# Mutating a minibinder against ribosomal protein uL30

The target was uL30, a protein of the large ribosomal subunit, from the archaeal group Nitrososphaerota. The sequence used may be just one domain of it. Its binding site lay mostly on loops, with a few strand residues, and mixed positively charged side chains with aromatic rings and proline.

Target sequence: MMMIIMAYLVVRIKGTVNIPTWARTTLDNLNLDRRFRATLVPESDESLGMLRKVKEVVAWTKADAATVKELLEKRGRKAGYKPITKADLPKEYKSIDELAAAIADNKIAMSKVEGIKPWFALSPPKGGFKRKTKQQYSQAGVLGDDEELAEIVKRML

Starting binder, 66 residues: GKYKRLIDAFLDRVDKYIDKAEGESWDKYAELYVAADEVLEEGDEDIMEENYDEFIEELIYLIENQ

In silico complex, binder last:
Amino acid sequence: MMMIIMAYLVVRIKGTVNIPTWARTTLDNLNLDRRFRATLVPESDESLGMLRKVKEVVAWTKADAATVKELLEKRGRKAGYKPITKADLPKEYKSIDELAAAIADNKIAMSKVEGIKPWFALSPPKGGFKRKTKQQYSQAGVLGDDEELAEIVKRML
Amino acid sequence: GKYKRLIDAFLDRVDKYIDKAEGESWDKYAELYVAADEVLEEGDEDIMEENYDEFIEELIYLIENQ
């Protein structure tokens, strides 16, 4: 039986206004200090605990390598906020495909990839999120553990 | 620098309009937010200074025409 461990895709839904101080610290540690920012964090009890602390601000879901690849290709940035290219990858990775698979499989944290910003600035989804941004997914909103989030992110690329 | 702080405060202000807006207005406020955030993230104070007045003018235009 193959164990499937996938990184969390995390998207910041709420802006800066009225965010409690304790939530701001957790969001900073997640590299999500602005609205429409996304990142990838390894699956662990610690990272899930951080996400649950800020569930009223972010949405998350498990992400596969294809999703990570699209994020890196379209929104990956290096110093000076320039798009990344193959030449910008750490030496151990010959392509964005290889890096995306490694991130998705929890072999490297996005925050530990040298030379690449540890977050993505996404475009807003046209026409909004289509679900309430102040409600959890379990209550027909967008926040928290949201299994439709990867499809939303594709509309934010 | 001065313009980094100004654009950072501008982003906080646009957040309030995003929270209130719907439909096309939401799209336009959100696009303005992302445009300003990209200039802020580039980190060039001269570019921030060049763009700040235009960001303010666009926000005022959106408020007046929503």
């Amino acid at each position: 039986m193959m164990m499937i461990i996938m990184a969390y895709l995390v998207v910041r839904i709420k802006g800066t206004v009225n965010i409690p101080t304790w939530a701001r610290t957790t969001l900073d540690n997640l590299n999500l200090d602005r609205r429409f920012r996304a990142t990838l964090v390894p699956e662990s009890d610690e990272s899930l605990g951080m996400l649950r602390k800020v569930k009223e601000v972010v949405a998350w879901t498990k992400a596969d390598a294809a999703t990570v690849k699209e994020l890196l290709e379209k929104r990956g940035r290096k110093a000076g906020y320039k798009p990344i290219t193959k030449a910008d990858l750490p030496k151990e990775y010959k392509s964005i495909d290889e890096l995306a698979a490694a991130i998705a499989d929890n072999k490297i944290a996005m925050s530990k990839v040298e030379g690449i910003k540890p977050w993505f600035a996404l475009s807003p989804p046209k026409g909004g999120f289509k679900r309430k941004t102040k409600q959890q997914y379990s209550q027909a909103g967008v926040l928290g553990d949201d299994e439709e989030l990867a499809e939303i992110v594709k509309r934010m690329l | 620098g001065k313009y980094k702080r100004l654009i950072d405060a501008f982003l906080d202000r646009v957040d309030k309009y995003i929270d209130k807006a719907e439909g096309e207005s939401w799209d336009k406020y959100a696009e303005l937010y992302v445009a300003a955030d990209e200039v802020l993230e580039e980190g060039d104070e001269d570019i921030m200074e060049e763009n700040y007045d235009e960001f303010i003018e666009e926000l005022i235009y959106l408020i007046e025409n929503q």

Nothing here was measured at the bench; all structures and outcomes are computed predictions.

The starting binder met the target with two helices. On helix 1, Asp8 formed a salt bridge with target Arg34, while Asp15 and Asp19 paired with target Arg35. On helix 2, Trp26, Ala30 and Val34 lay against target Phe36 and Pro124. Further along, the binder's Asp37 and Glu41 reached target Arg37. Each variant was made from the running best, initially this design, and compared with it.

## 1. Ala30 to Leu and Glu42 to Asn

Per the model, Ala30 to Leu with Glu42 to Asn probably impaired recognition of the target severely. No reliable bound structure emerged, and both mutations were dropped.

Ala30, on helix 2, had sat against target Phe36 and Pro124, whereas Glu42 only grazed target Gly80 and Tyr81. Leucine suits a nonpolar patch chemically, but it needs much more room than alanine. Crowding at position 30 was therefore a plausible cause, though the pair did not isolate it.

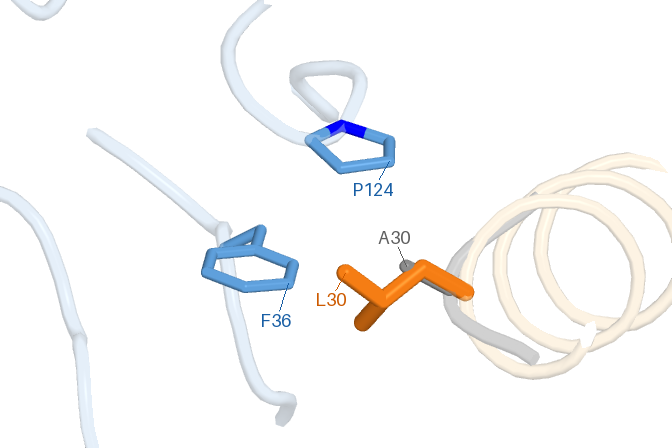
Ala30 to Leu beside target Phe36 and Pro124, with the old side chain gray, the new one orange and target residues blue. These views use one predicted model apiece and draw its polar contacts as dashes; the text goes by what most predictions agree on, which may be fewer bonds.

## 2. Asp27 to Ala

With Asp27 to Ala, the binder may well have bound the target more avidly, according to the prediction. This variant became the running best.

Asp27 had hydrogen-bonded to the backbone of target Gly127, and alanine made no consistent contact, so the contacts did not explain the gain. Possibly the bond never repaid the cost of stripping water from a carboxylate. Alanine also favors a helix more than aspartate does.

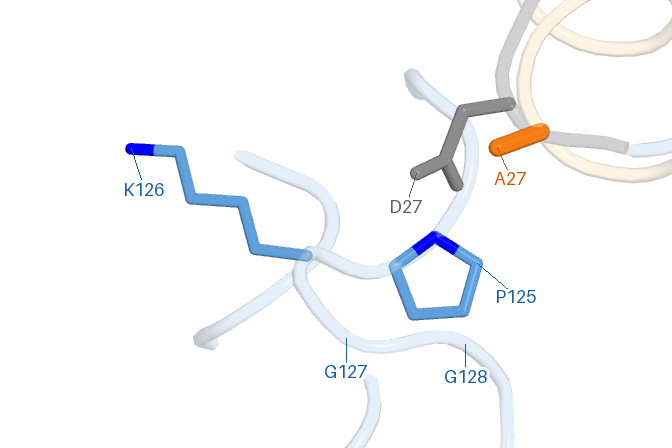
Asp27 to Ala near target Pro125, Lys126, Gly127 and Gly128.

## 3. Ile18 to Glu and Trp26 to Tyr

For this binder, Ile18 to Glu with Trp26 to Tyr was predicted to hinder binding greatly. The model could not settle on a complex, so the running best stood.

Ile18, on helix 1, had rested against target Arg35. Trp26 had covered target Phe36, Pro124, Pro125, Gly128 and Phe129. Glutamate might seem a natural partner for arginine, but that side chain also has a hydrocarbon stem, which isoleucine can shield. Tyrosine, meanwhile, offered a smaller ring. This variant alone could not tell the two effects apart.

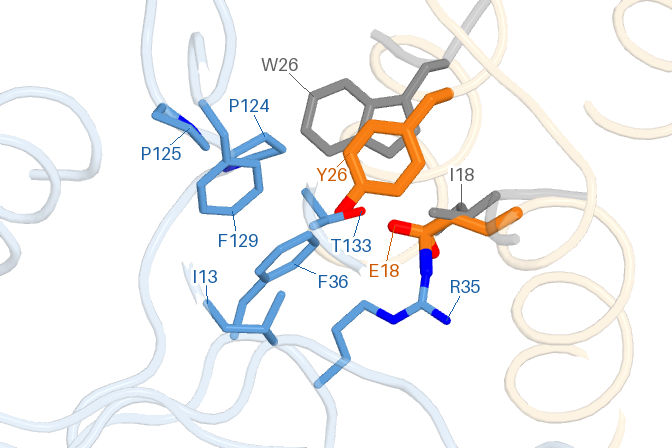
Ile18 to Glu and Trp26 to Tyr among target Arg35, Phe36, Pro124, Pro125 and Phe129.

## 4. Leu11 to His and Glu42 to Asp

Leu11 to His with Glu42 to Asp probably impaired recognition badly, per the model, and the pair was discarded.

His11 still lay against target Arg34, as leucine had, and Asp42 stayed at the fringe by target Gly80 and Tyr81. The losses appeared elsewhere: binder Asp15 stopped packing against target Gly15, and binder Val34 came away from target Phe36. A polar ring at position 11 may have seated the helices less well, though that was only an inference.

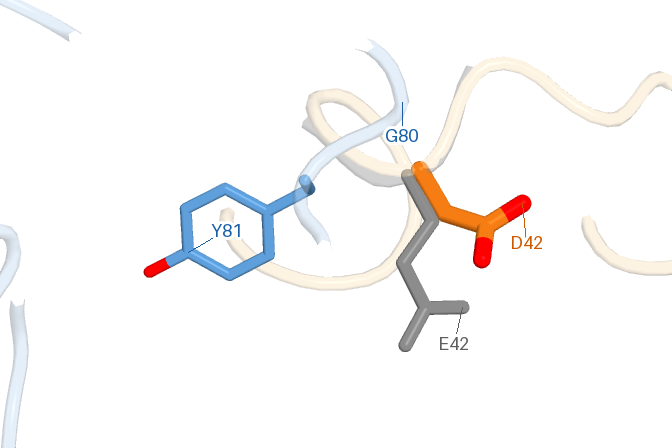
Glu42 to Asp next to target Gly80 and Tyr81.

## 5. Ala30 to Lys and Glu41 to Arg

With Ala30 to Lys and Glu41 to Arg, the modelled binder may well have bound far less avidly. It had no trustworthy placement on the target, and neither mutation was kept.

Glu41 had formed a salt bridge with target Arg37 while leaning on target Tyr81 and Trp119, so arginine there would face a like charge. Lysine at position 30 would push a long, charged chain toward target Phe36 and Pro124. Either could have accounted for the loss.

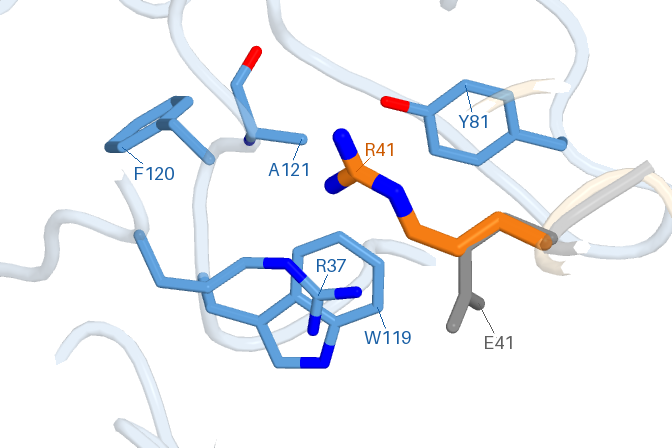
Glu41 to Arg, laid onto the earlier design's pose, with target Arg37, Tyr81 and Trp119.

## 6. Glu31 to Asn and Asp37 to Asn

Glu31 to Asn with Asp37 to Asn hindered binding in the prediction, leaving the running best in place.

Position 31 only brushed target Pro124, before and after. The binder's Asp37 had been salt-bridged to target Arg34 and Arg37, whereas asparagine kept just a faint touch on target Arg34 and Ala121. Removing two negative charges opposite a basic surface may have mattered, as may asparagine's poor fit to helices. Neither position could be singled out.

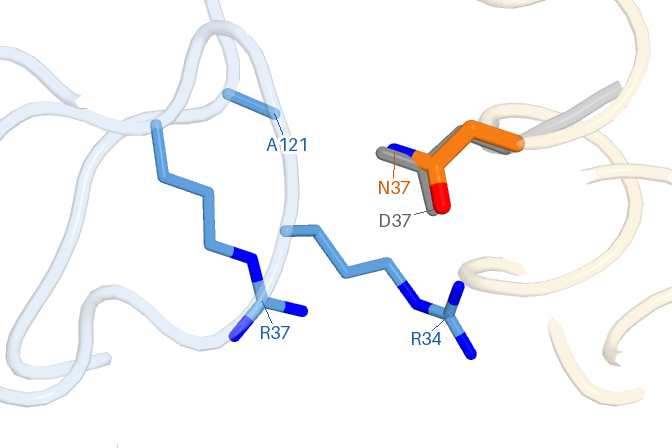
Asp37 to Asn with target Arg34, Arg37 and Ala121.

## 7. Asp8 to Ala and Asp37 to Phe

Per the model, Asp8 to Ala with Asp37 to Phe probably did serious damage to recognition. No dependable complex was found, and the variant was set aside.

Both aspartates had paired with target Arg34, one from each helix, and Asp37 had also reached target Arg37. The mutations took away that charge pairing and put a bulky ring beside the arginines. Lost attraction, crowding or both could have been responsible.

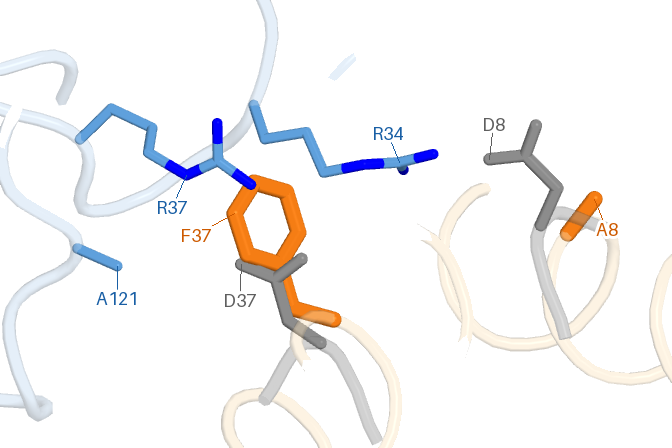
Asp8 to Ala and Asp37 to Phe, laid onto the earlier design's pose, with target Arg34, Arg37 and Ala121.

## 8. Asp19 to Lys

With Asp19 to Lys, the binder was expected to bind much less avidly. The model no longer placed it with any certainty, so aspartate stayed.

Here a single mutation carried the whole effect. Asp19, on helix 1, had formed a salt bridge with target Arg35. Lysine most likely turned that attraction into repulsion, while also needing more space.

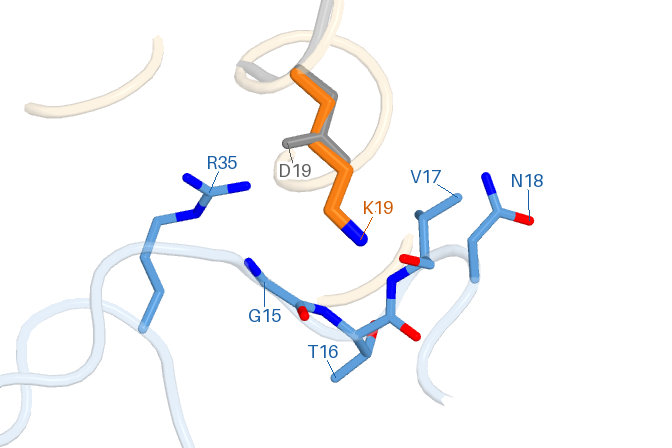
Asp19 to Lys, laid onto the earlier design's pose, near target Val17 and Arg35.

## 9. Leu11 to Ile and Trp26 to Tyr

For this binder, Leu11 to Ile with Trp26 to Tyr helped predicted binding. Both joined Ala27 in the new running best.

Ile11 preserved the packing against target Arg34. Tyr26 kept target Phe36 and Phe129 but gave up Pro124, Pro125 and Gly128. Helix 1 also gained contacts: Asp12 formed a salt bridge with target Arg34, and backbone hydrogen bonds linked Asp15 to target Arg35 and Asp19 to target Lys134.

The pair may have let helix 1 settle more closely, though neither mutation could take sole credit. Since tyrosine was tolerated here, Ile18 to Glu became the likelier culprit in variant 3.

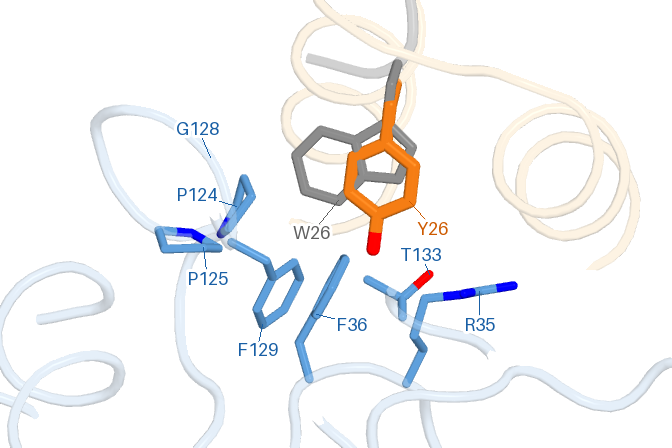
Trp26 to Tyr with target Phe36, Pro124, Pro125, Gly128 and Phe129.

## 10. Glu42 to Met

Per the model, Glu42 to Met probably left recognition of the target intact. With no clear gain, it was not carried forward.

Glu42 had by now been resting on target Tyr81, while methionine only skimmed Gly80 and Tyr81. Losing both the charge and that packing made little difference, which suggested that this edge position contributed little.

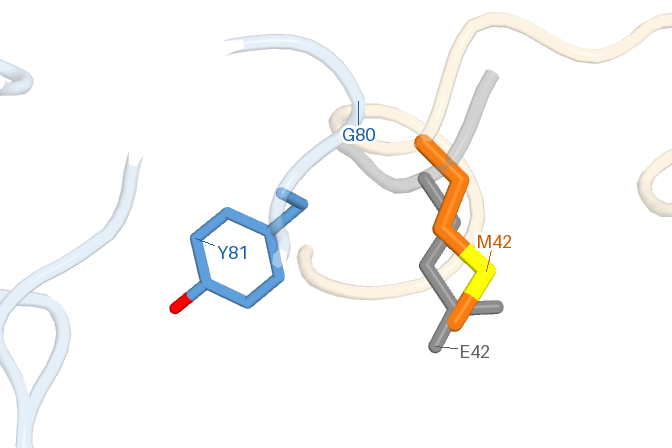
Glu42 to Met beside target Gly80 and Tyr81.

## 11. Glu31 to Trp and Glu38 to Asp

With Glu31 to Trp and Glu38 to Asp, the binder may well have bound far less avidly, going by the model. The running best was unchanged.

Trp31 packed against target Ser123 and Pro124, where glutamate had hardly reached, but the shorter Asp38 largely let go of target Tyr81. Binder Asp15 also lost its hydrogen bond to target Thr16, and Tyr26 lost target Phe36. The large ring may have made its own contacts by prying others apart, although the shortening at position 38 could have contributed.

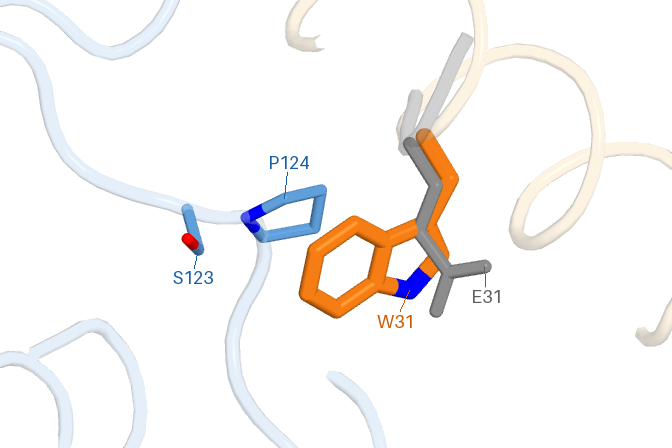
Glu31 to Trp against target Ser123 and Pro124.

## 12. Asp19 to Ser and Glu31 to Ala

Asp19 to Ser with Glu31 to Ala was computed to hinder binding, and neither was retained.

Ser19 hydrogen-bonded to target Arg35, but the salt bridge and the backbone bond to target Lys134 were gone. Position 31 remained in marginal contact with target Pro124. Together with variant 8, this suggested a preference for negative charge at position 19, though losing Glu31 may also have cost something.

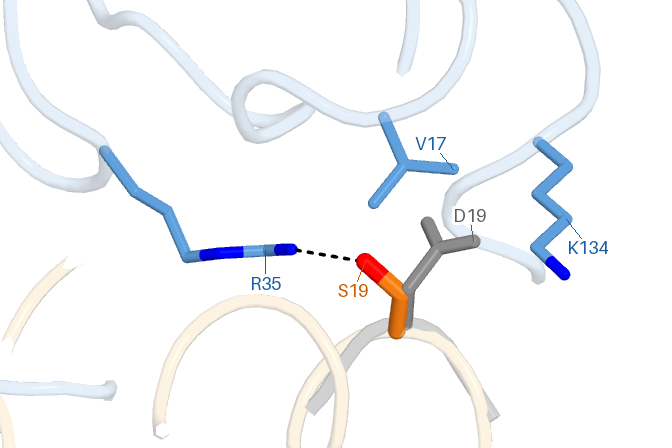
Asp19 to Ser with target Val17, Arg35 and Lys134.

## 13. Ala27 to Met and Asp37 to Ala

In the model, Ala27 to Met with Asp37 to Ala probably left recognition about where it was, so the running best stood.

Met27 packed against target Pro124 and Gly128, while alanine had only grazed Pro124. Ala37 gave up the salt bridges to target Arg34 and Arg37. Binder Glu41 picked up target Arg34, while Ile11 and Asp12 lost it. Gains and losses may have cancelled. Evidently Asp37 was dispensable in this setting, so its lost charge alone was an uncertain explanation for variants 6 and 7.

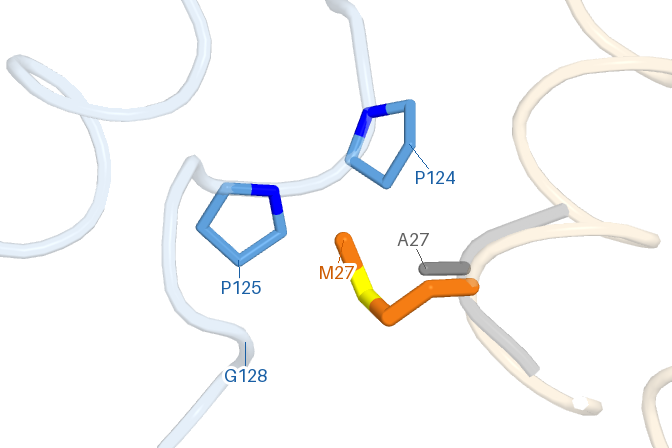
Ala27 to Met near target Pro124, Pro125 and Gly128.

## 14. Lys16 to Met and Asp19 to Trp

With Lys16 to Met and Asp19 to Trp, predicted binding was far less avid. No credible bound arrangement remained, and both were rejected.

Lys16 had only lightly met target Val17, whereas Asp19 had engaged target Arg35 and Lys134. A large, uncharged ring would be a poor substitute between those basic residues. That reading fitted the other mutations at position 19, though an effect of Met16 could not be excluded.

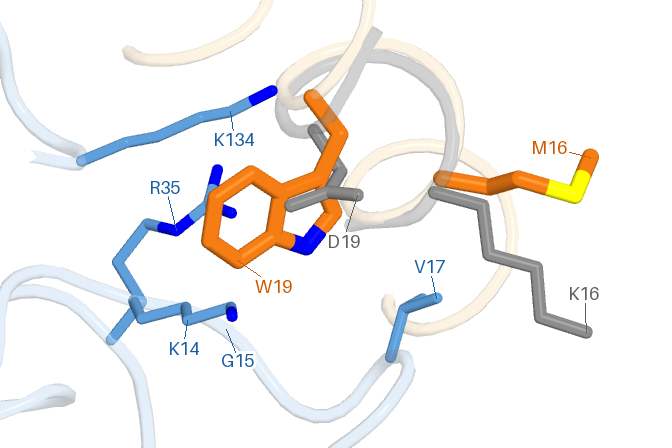
Lys16 to Met and Asp19 to Trp with target Val17, Arg35 and Lys134.

## 15. Glu41 to Asn and Glu42 to Asp

For this binder, Glu41 to Asn with Glu42 to Asp was predicted to help binding, and the variant became the running best.

Asn41 replaced the salt bridge to target Arg37 with a hydrogen bond, keeping target Tyr81 but leaving Trp119. Asp42 drew back to a light touch on target Gly80 and Tyr81. Binder Tyr26 also lost target Phe36, and Glu38 lost target Tyr81.

These thinner contacts did not account for the improvement; perhaps shorter side chains simply fitted more comfortably here. The tolerance of Asp42 also pointed toward His11 as the problem in variant 4.

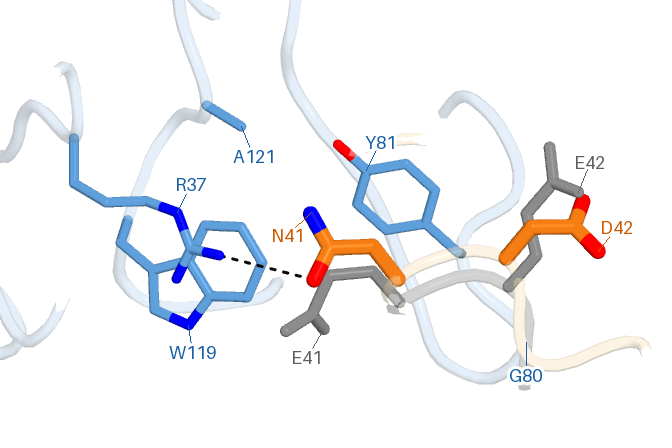
Glu41 to Asn and Glu42 to Asp with target Arg37, Gly80, Tyr81 and Trp119.

## 16. Glu31 to Ile and Asp42 to Tyr

Per the model, Glu31 to Ile with Asp42 to Tyr probably impaired recognition sharply. Neither mutation was kept.

Tyr42 packed against target Tyr81, Ile31 made no lasting contact, and the whole binder shifted. Tyr26 gained packing and a backbone hydrogen bond at target Pro125. However, Asp8, Ile11 and Asp12 all lost target Arg34, and the binder's Lys4 ended up near that like charge. The shift apparently sacrificed the grip of helix 1, though which mutation drove it was unclear.

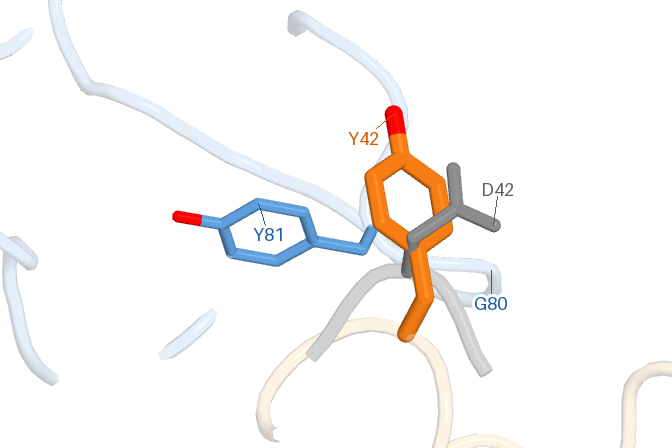
Asp42 to Tyr beside target Gly80 and Tyr81.

## The best design and what the target wants

Variant 15 was the best overall, carrying Leu11 to Ile, Trp26 to Tyr, Asp27 to Ala, Glu41 to Asn and Glu42 to Asp. It was predicted to bind far better than the starting design, with a confidently modelled interface.

Final sequence: GKYKRLIDAFIDRVDKYIDKAEGESYAKYAELYVAADEVLNDGDEDIMEENYDEFIEELIYLIENQ

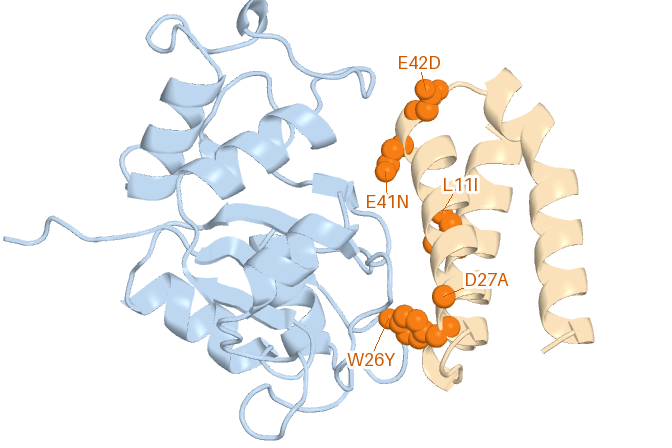
The final complex, with the target pale blue, the binder pale orange and the side chains that differ from the start as orange spheres.

On helix 1, the predictions favored acidic and aliphatic side chains around the target's arginines. Asp8, Asp12 and Ile11 held target Arg34, while Asp15 and Ile18 held target Arg35. Position 19 did best as aspartate, which finally lay against target Val17 with a backbone hydrogen bond to target Lys134. Asp8 and Ile18 were only changed in pairs, and Asp12 and Asp15 never, so their importance was inferred partly or wholly from contacts.

On helix 2, the predictions favored an aromatic ring at position 26 against target Phe129, and alanine over aspartate at 27. Small Ala30 and the untested Tyr33 and Val34 covered the patch around target Phe36 and Pro124. The binder's Asp37 paired with target Arg34 and Arg37 but was replaceable in one setting. Short polar residues at 41 and 42 suited the edge by target Arg37 and Tyr81.

The clearest thing to avoid was positive charge facing the arginines, above all at position 19. The predictions also went against variants with larger residues at 30, polar ones at 11 or 18, or any tested replacement of Glu31, although all of these came from paired mutations. New aromatic packing at the rim was not favored when it came with a looser hold by helix 1.